Fitting a minibinder to a bacterial MarR-type protein

How can a small helical protein hold on to a surface that mixes charged, oily and polar groups? Here the target, a bacterial HTH MarR-type domain-containing protein, presents arginines, small hydrophobic side chains and exposed backbone on its helices and loops. A binder must strip water from these groups and offer something in return. Every structure and outcome below is a computed prediction, with no affinity experiment behind it.

The target sequence is: MADNTTVDESLDVITDALLTASRLLMAISARSVGQVDETITIAQFRTLVILSNRGPVNLATLAGLLGVQPSATGRMVDRLVAAGLIDRLPHPTSRRELLAALTARGRDVVHQVTAHRRTEIAAIVAKMPPAERHGLVRALTAFTAAGGEPDVHLDADIDL

The 64-residue binder starts as: SKEIRKFMLKDFEEKAPNYPDGEILLRNFKNLLKDYSDDEDEEDEEDILEFIERIYLFLMSYFQ

Structure prediction before any mutation:
């Protein structure tokens, strides 16, 4: 750890600013999901996004991507199937295995939520002073790289 | 397990009115609890509780 007197003051201010931004982004995500379908939870939406990006996957793979035990994942999938957002399809090489896949309605939900999130974020950026916008992409890119984030938006808390 | 879920819900209900989007997050958490309400006595209860707690902590970070 370097000189903690000067660095700590600067780091604390930056950290607090990021925590505030993260609260705003979480609220935007929750509002966006609720506008499209208020019965869909954040965890369920993460599942839809994963399937949108990866295509059909079996339950074990989906559970691993979510970081959740198969039993909790299975119940979530059951709810999404009942809601018409996910189907179970035959696995191409194992007749006993089923793949979870988005329905047309499920893809539409992902697109609608994503569009709402983009609209809210764009409106906020438009209110920023132009000088402050200039470096935002560069700063955020550096931050996510330092955090070790791949260019993958599968987790609900990574959505922006 | 039922007592832990009640604690998380009560904590959420106390905090939500203090923020403009708190009600939306509370509704999200209530829906999560409803999705798993019929499994509290099942053999995988501990794994399900762990999942619920992870989502609770994620949503509660809004109030940090």
């Amino acid at each position: 750890m370097a000189d903690n007197t000067t660095v700590d003051e600067s780091l604390d201010v930056i950290t607090d600013a990021l925590l505030t931004a993260s609260r705003l982004l979480m609220a935007i995500s929750a509002r966006s999901v609720g506008q499209v379908d208020e019965t869909i939870t954040i965890a369920q939406f993460r599942t839809l996004v994963i399937l949108s990006n990866r295509g059909p996957v079996n339950l074990a793979t989906l559970a691993g991507l979510l970081g959740v035990q198969p039993s909790a994942t299975g119940r979530m999938v059951d709810r999404l199937v009942a809601a018409g957002l996910i189907d179970r399809l035959p696995h191409p090489t194992s007749r006993r295995e089923l793949l979870a896949a988005l329905t047309a309605r499920g893809r539409d939900v992902v697109h609608q939520v994503t569009a709402h999130r983009r609209t809210e974020i764009a409106a906020i950026v438009a209110k920023m002073p132009p000088a402050e916008r200039h470096g935002l992409v560069r700063a955020l890119t550096a931050f996510t790289a330092a955090g070790g984030e791949p260019d993958v938006h599968l987790d609900a808390d990574i959505d922006l | 397990s039922k007592e832990i879920r009640k604690f998380m819900l009560k904590d959420f209900e106390e905090k939500a009115p203090n923020y403009p989007d708190g009600e939306i997050l509370l509704r999200n958490f209530k829906n999560l609890l409803k999705d798993y309400s019929d499994d509290e006595d099942e053999e995988d209860e501990e794994d399900i509780l762990e999942f619920i707690e992870r989502i609770y902590l994620f949503l509660m970070s809004y109030f940090q």

The binder meets the target mainly through its second and third helices and nearby loops. Each variant edits the working design, meaning the best binder so far, and is compared with it.

Does F58L leave binding unchanged? Yes, predicted binding is about the same. Binder F58, in helix 3, rests against target M26, and leucine keeps that contact. A smaller hydrophobic side chain seems to serve as well as the ring. With nothing gained, the working design keeps F58.

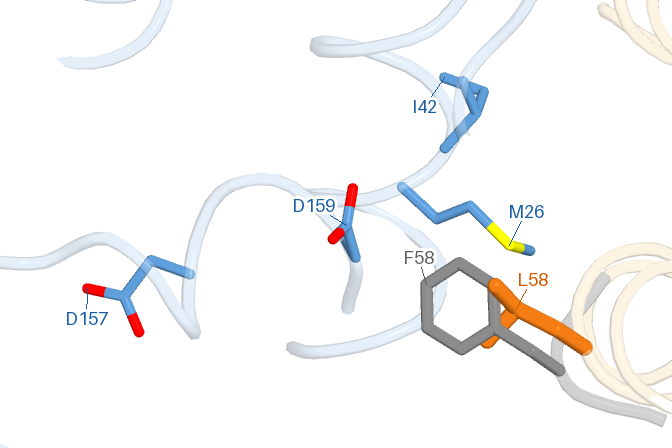
F58L beside target M26 and I42, with the old side chain gray, the new one orange and target residues blue. The close-ups each come from a single predicted structure, whose polar contacts are dashed; only those that persist from model to model count as bonds in the text.

Would Y19D+N28V+F58M mature affinity? No, predicted affinity erodes sharply, and the binder has no reliable placement. Its loop residue Y19 makes no steady target contact, while N28, in helix 2, hydrogen-bonds to the backbone of target I42, and F58 touches target M26. Valine's side chain cannot form that bond, a plausible cause, but the edits cannot be judged separately. All are dropped.

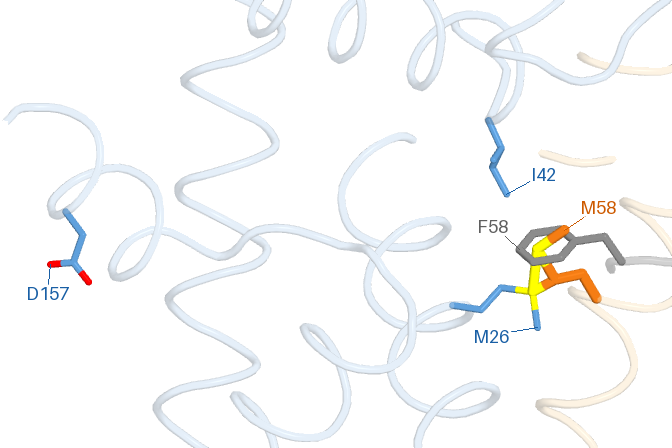
F58M with target M26, I42 and D157.

Does D39S+D44N+F63Q leave the binder better or worse off? Far worse, by prediction, with no dependable pose. Binder D39, in a loop, forms a salt bridge with target R75. In helix 3, D44 hydrogen-bonds to target S71, and F63 has no lasting target contact. Removing negative charge near an arginine could matter, as could losing a phenylalanine that may support the fold. None is kept.

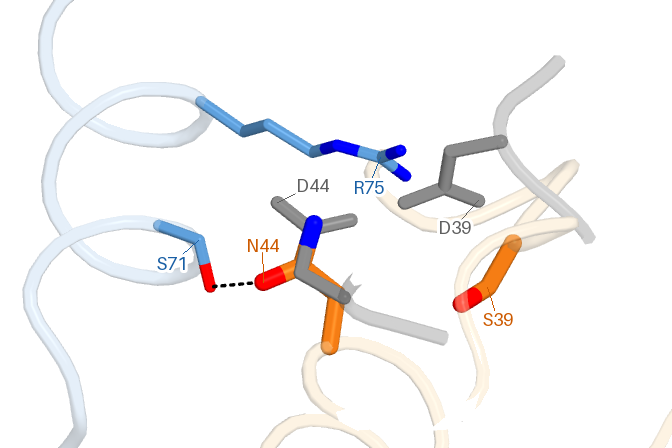
D44N and D39S with target S71 and R75.

What happens when the binder carries F51E? Predicted binding probably stays level. Binder F51, in helix 3, lies against target V68, A72 and M76, and glutamate still reaches V68 and A72. Binder R54 loses its bond to the target G67 backbone and nears the like-charged target R46, while the bridge from binder D39 to target R75 disappears. The contacts do not explain why this is tolerated. F51 stays.

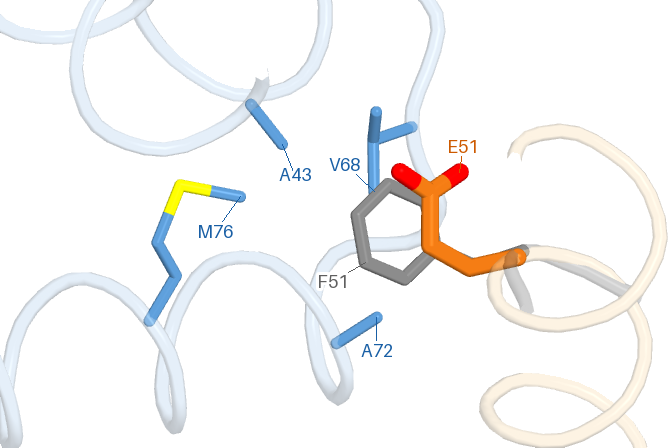
F51E among target A43, V68, A72 and M76.

Does D47T hurt or help? It hurts predicted binding, leaving the binder's position uncertain. Binder D47, in helix 3, sits against target Q69. Threonine removes the charge and branches close to the backbone, which helices tend to dislike. Either effect might be responsible, and D47 is retained.

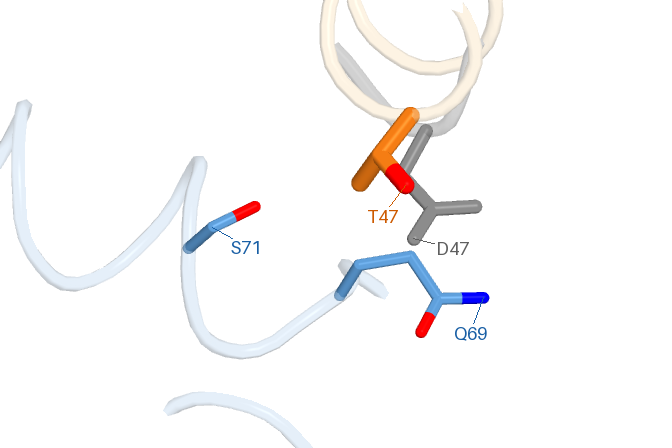
D47T near target Q69 and S71.

Is L25Y positive, negative or null for affinity? Most likely null in the prediction. Binder L25, in helix 2, only grazes target M26 and A30. Tyrosine presses against both, reaches target I42 and hydrogen-bonds to the target A27 backbone. However, binder D21 stops resting against target R31, which may offset the gains. The edit is set aside.

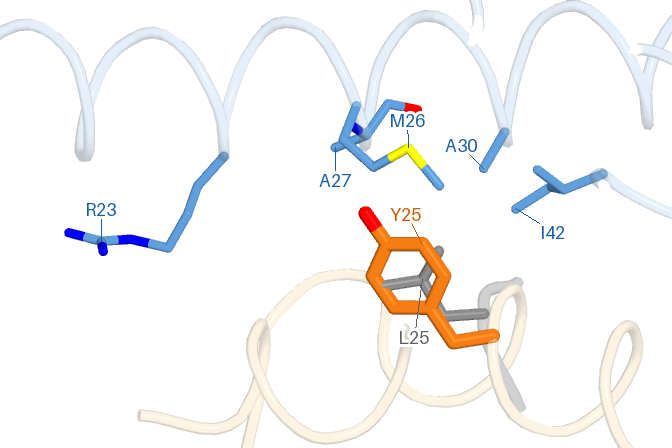
L25Y with target R23, M26, A27, A30 and I42.

Is binding unchanged by Y36E? No, predicted binding goes down, and no trustworthy pose emerges. Binder Y36, in helix 2, lies against target A72 and R75 and hydrogen-bonds to the A72 backbone. An acid near an arginine sounds attractive, but glutamate probably cannot replace the ring's broad surface or its hydrogen-donating hydroxyl. Y36 remains.

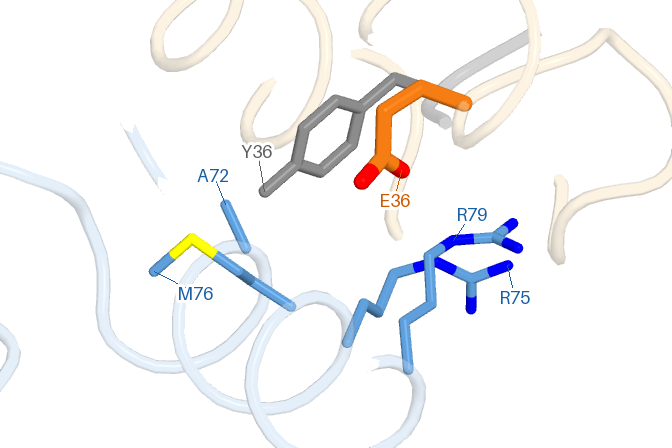
Y36E near target A72, R75, M76 and R79.

Would L25M count as an affinity-maturing change? Yes, predicted affinity improves. Where binder L25 only brushes the target, methionine settles against target M26, A27 and A30. Its flexible, unbranched chain plausibly fills this shallow hydrophobic patch without the disturbance that accompanies tyrosine. L25M enters the working design.

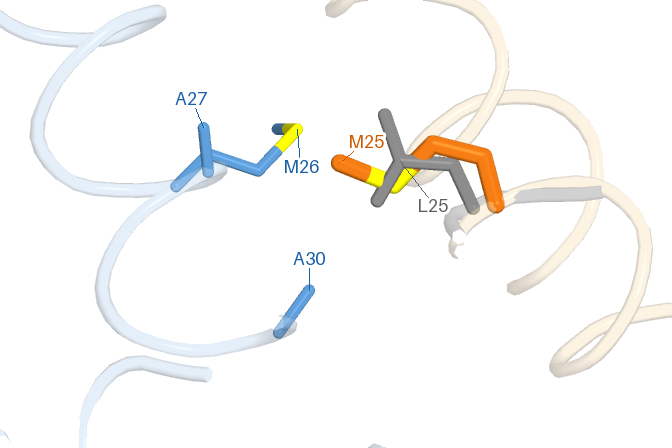
L25M beside target M26, A27 and A30.

Does the binder fare better or worse with N28D? Better, according to the prediction. Aspartate keeps asparagine's contacts with target T41 and I42, including the bond to the I42 backbone. Elsewhere, binder R27 gains a salt bridge with target E38, while binder D39 loses its bridge to target R75 and the backbone of binder Q64 lets go of target R23. A charged acceptor may make the I42 bond stronger. N28D is carried forward.

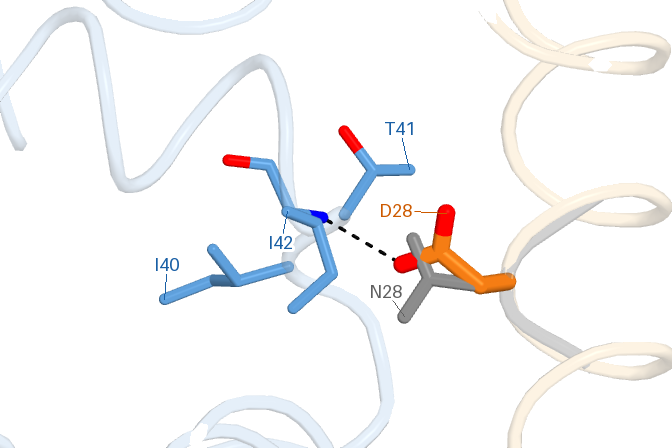
N28D with target I40, T41 and I42.

What becomes of binding with D21Q? Predicted binding deteriorates greatly. Binder D21, in a loop, touches target A27 and R31 and forms a salt bridge with R31. Glutamine still touches A27 and hydrogen-bonds to R31, but has no charge. A neutral bond appears to be a poor substitute for the ion pair, so D21 stays.

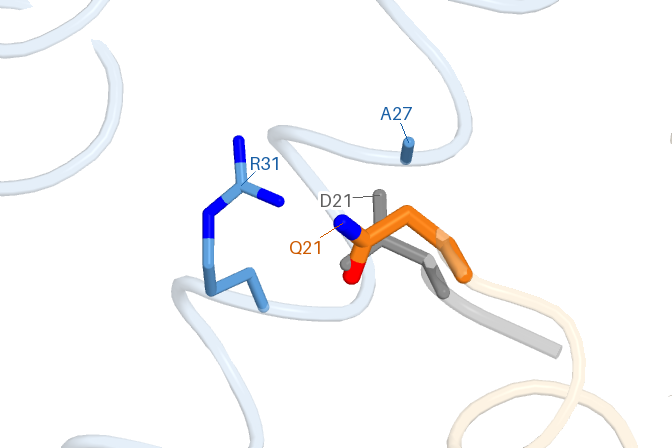
D21Q beside target A27 and R31.

Does Y36Q help or hurt? It hurts, in the model. Glutamine preserves tyrosine's bond to the target A72 backbone and its contacts with target A72 and R75, and binder Y62 gains contact with target A27. The contacts alone do not explain the decline, although a rigid ring may fill the space better than a flexible amide. The edit is discarded.

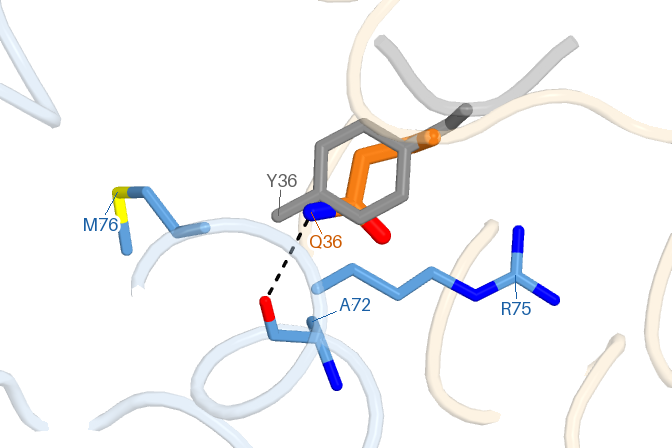
Y36Q with target A72, R75 and M76.

How would you rate Y62W for affinity? Strongly negative, by prediction. Binder Y62, near the end of helix 3, skims target R23, M26 and A27. Tryptophan leans firmly on target S22, R23 and M26, but binder D21 no longer nestles against target R31. The larger ring may nudge the binder out of position, so more local contact need not mean a better fit. Y62 is kept.

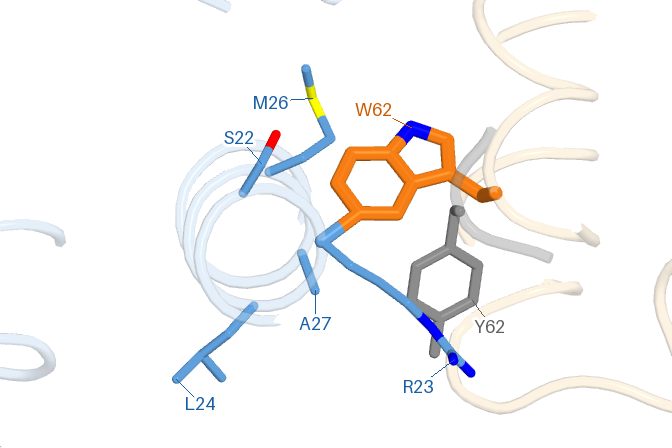
Y62W with target S22, R23, L24, M26 and A27.

Does L32V+R54Q+I55Q leave binding as it is? No, predicted binding goes up. In binder helix 2, valine at 32 sits against target T41, which leucine hardly reaches. In helix 3, Q54 keeps arginine's bond to the target G67 backbone, and Q55, like isoleucine, only grazes target A43. Binder F58 also gains contact with target I42. Closer seating or less positive charge may help, but no edit can be credited alone. All three join the working design.

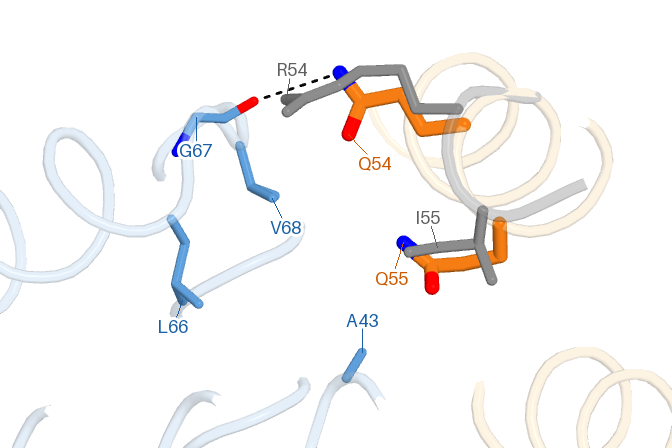
R54Q and I55Q near target A43, L66, G67 and V68.

Would Y36K mature affinity? No, predicted affinity erodes. Lysine holds none of tyrosine's contacts with target A72 and R75. Binder D35 also loses its bond to target Q44, although binder N31 gains contact with target T39. Repulsion from the nearby target arginines may add to the loss of the ring. With acid, amide and base all falling short, Y36 stays.

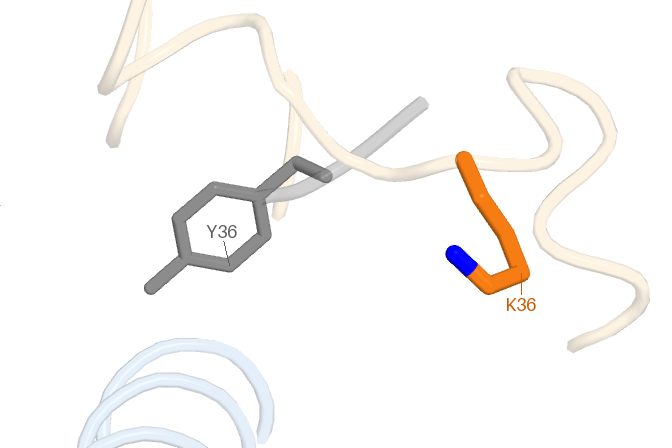
Y36K, with the old binder laid onto the new pose and no target residue close enough to draw.

Is binding better or worse with E50Q? Neither, as predicted binding looks about equal. Position 50, in binder helix 3, has only a glancing contact with target Q69 as either acid or amide. Its charge seems to matter little at this fringe, and the working design keeps E50.

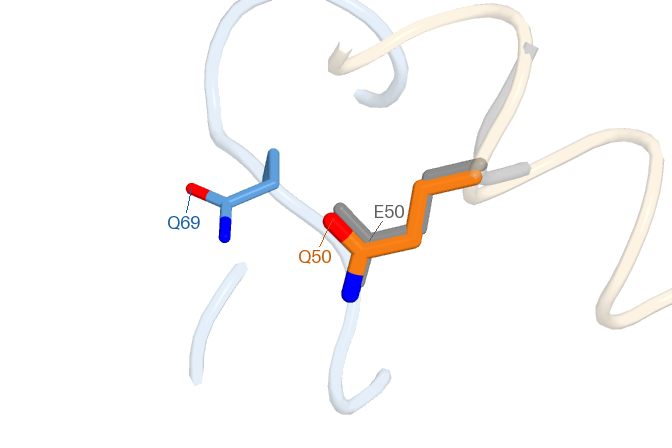
E50Q near target Q69.

What happens when the binder carries V32I? Predicted binding probably holds steady. Both side chains rest against target T41. They share a branch next to the backbone, and isoleucine's extra carbon apparently adds nothing useful. V32 is retained.

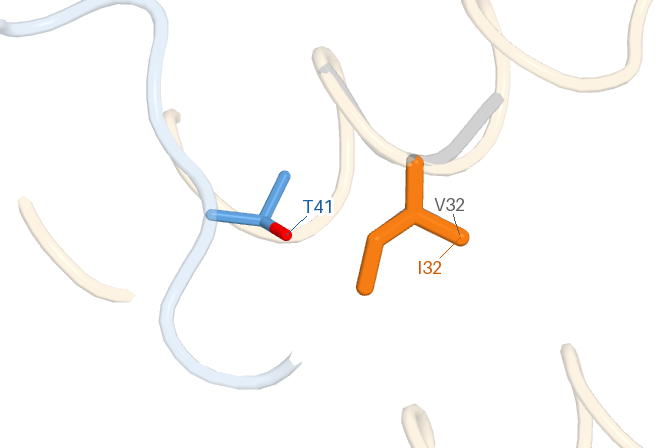
V32I beside target T41.

Does N31Q+E50P+S61A hurt or help? It hurts predicted binding. In binder helix 2, N31 bonds to the target E38 backbone, whereas glutamine lies against target T41 instead. In helix 3, P50 loses the light touch on target Q69, and A61, like serine, skims target R23 and M26. Contact with target S71 passes from binder D44 to D47. The lost bond or a proline-strained helix could be the cause. None is adopted.

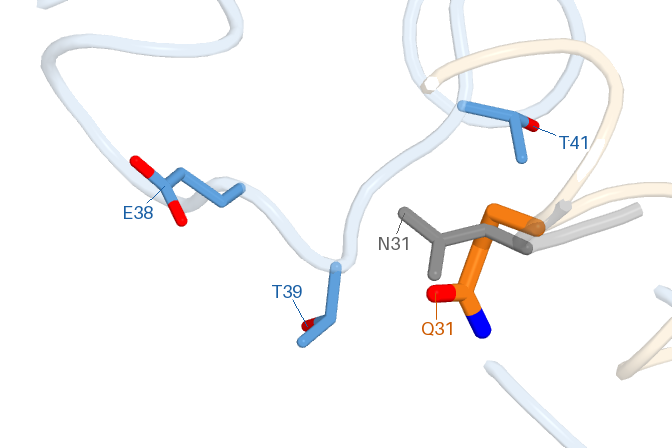
N31Q with target E38, T39 and T41.

Is D21L+Y36V+F51Q positive, negative or null? Strongly negative in the prediction, with no credible pose. The edits remove the acid that pairs with target R31, the tyrosine that bonds to target A72, and the ring resting on target A43, V68, A72 and M76. Earlier single edits make binder positions 21 and 36 the likelier causes, though this variant cannot separate them. The working design stands.

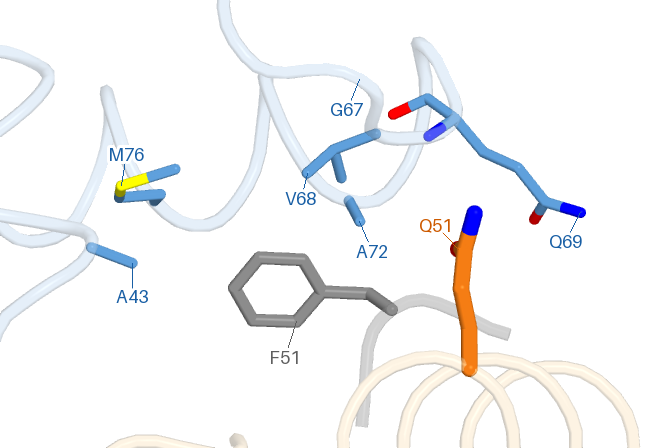
F51Q with target A43, G67, V68, Q69, A72 and M76.

Does D21R leave binding unchanged? No, predicted binding goes down. Arginine gives up the bridge to target R31, still touches target A27, and bonds to the backbone of target R23, close to that residue's like charge. Binder M25 loses target A30, binder R27 loosens from target E38, and binder D35 loses its bridge to target R79. New contacts, from binder N31 to target T39 and binder Y62 to target R23, may soften the fall, but why it is smaller than with glutamine is unclear. D21 stays.

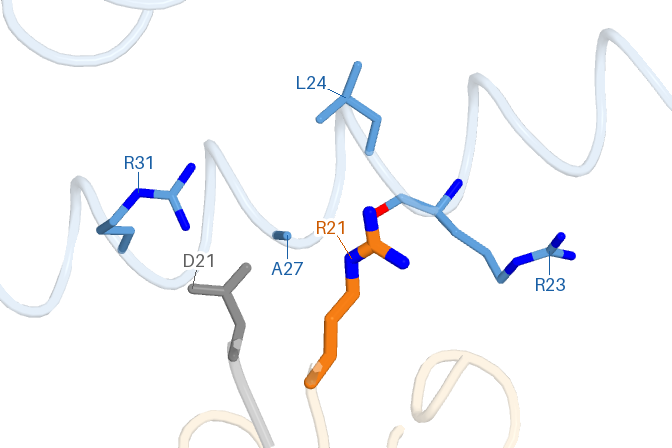
D21R with target R23, L24, A27 and R31.

The best design overall carries L25M+N28D+L32V+R54Q+I55Q. It is predicted to bind far better than the starting binder, with a confidently modelled interface.

Its sequence is: SKEIRKFMLKDFEEKAPNYPDGEIMLRDFKNVLKDYSDDEDEEDEEDILEFIEQQYLFLMSYFQ

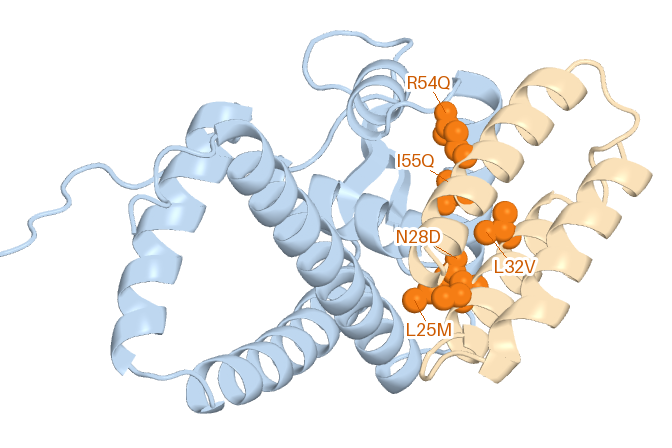
The whole final complex, with the target pale blue, the binder pale orange and side chains that differ from the start as orange spheres.

What, then, does this target want? The predictions favor well-placed acids on the binder: D21 against target R31, D28 at the target I42 backbone, and D47 beside target Q69 and S71. They also favor Y36 against target A72 and R75, and flexible M25 over target M26 and A30. Binder D35 and D39 pair with target R79 and R75, R27 pairs with target E38, and N31 bonds to the E38 backbone, though none of these is tested alone. V32, Q54 and Q55 are supported as a set.

The models tolerate leucine at binder position 58, glutamate at 51, glutamine at 50 and isoleucine at 32, without rewarding them. They argue against neutralizing or reversing the charge at 21, exchanging the ring at 36 for a flexible polar chain, placing threonine at 47 or enlarging 62 to tryptophan. Added contact seems useful only when the rest of the interface stays well seated.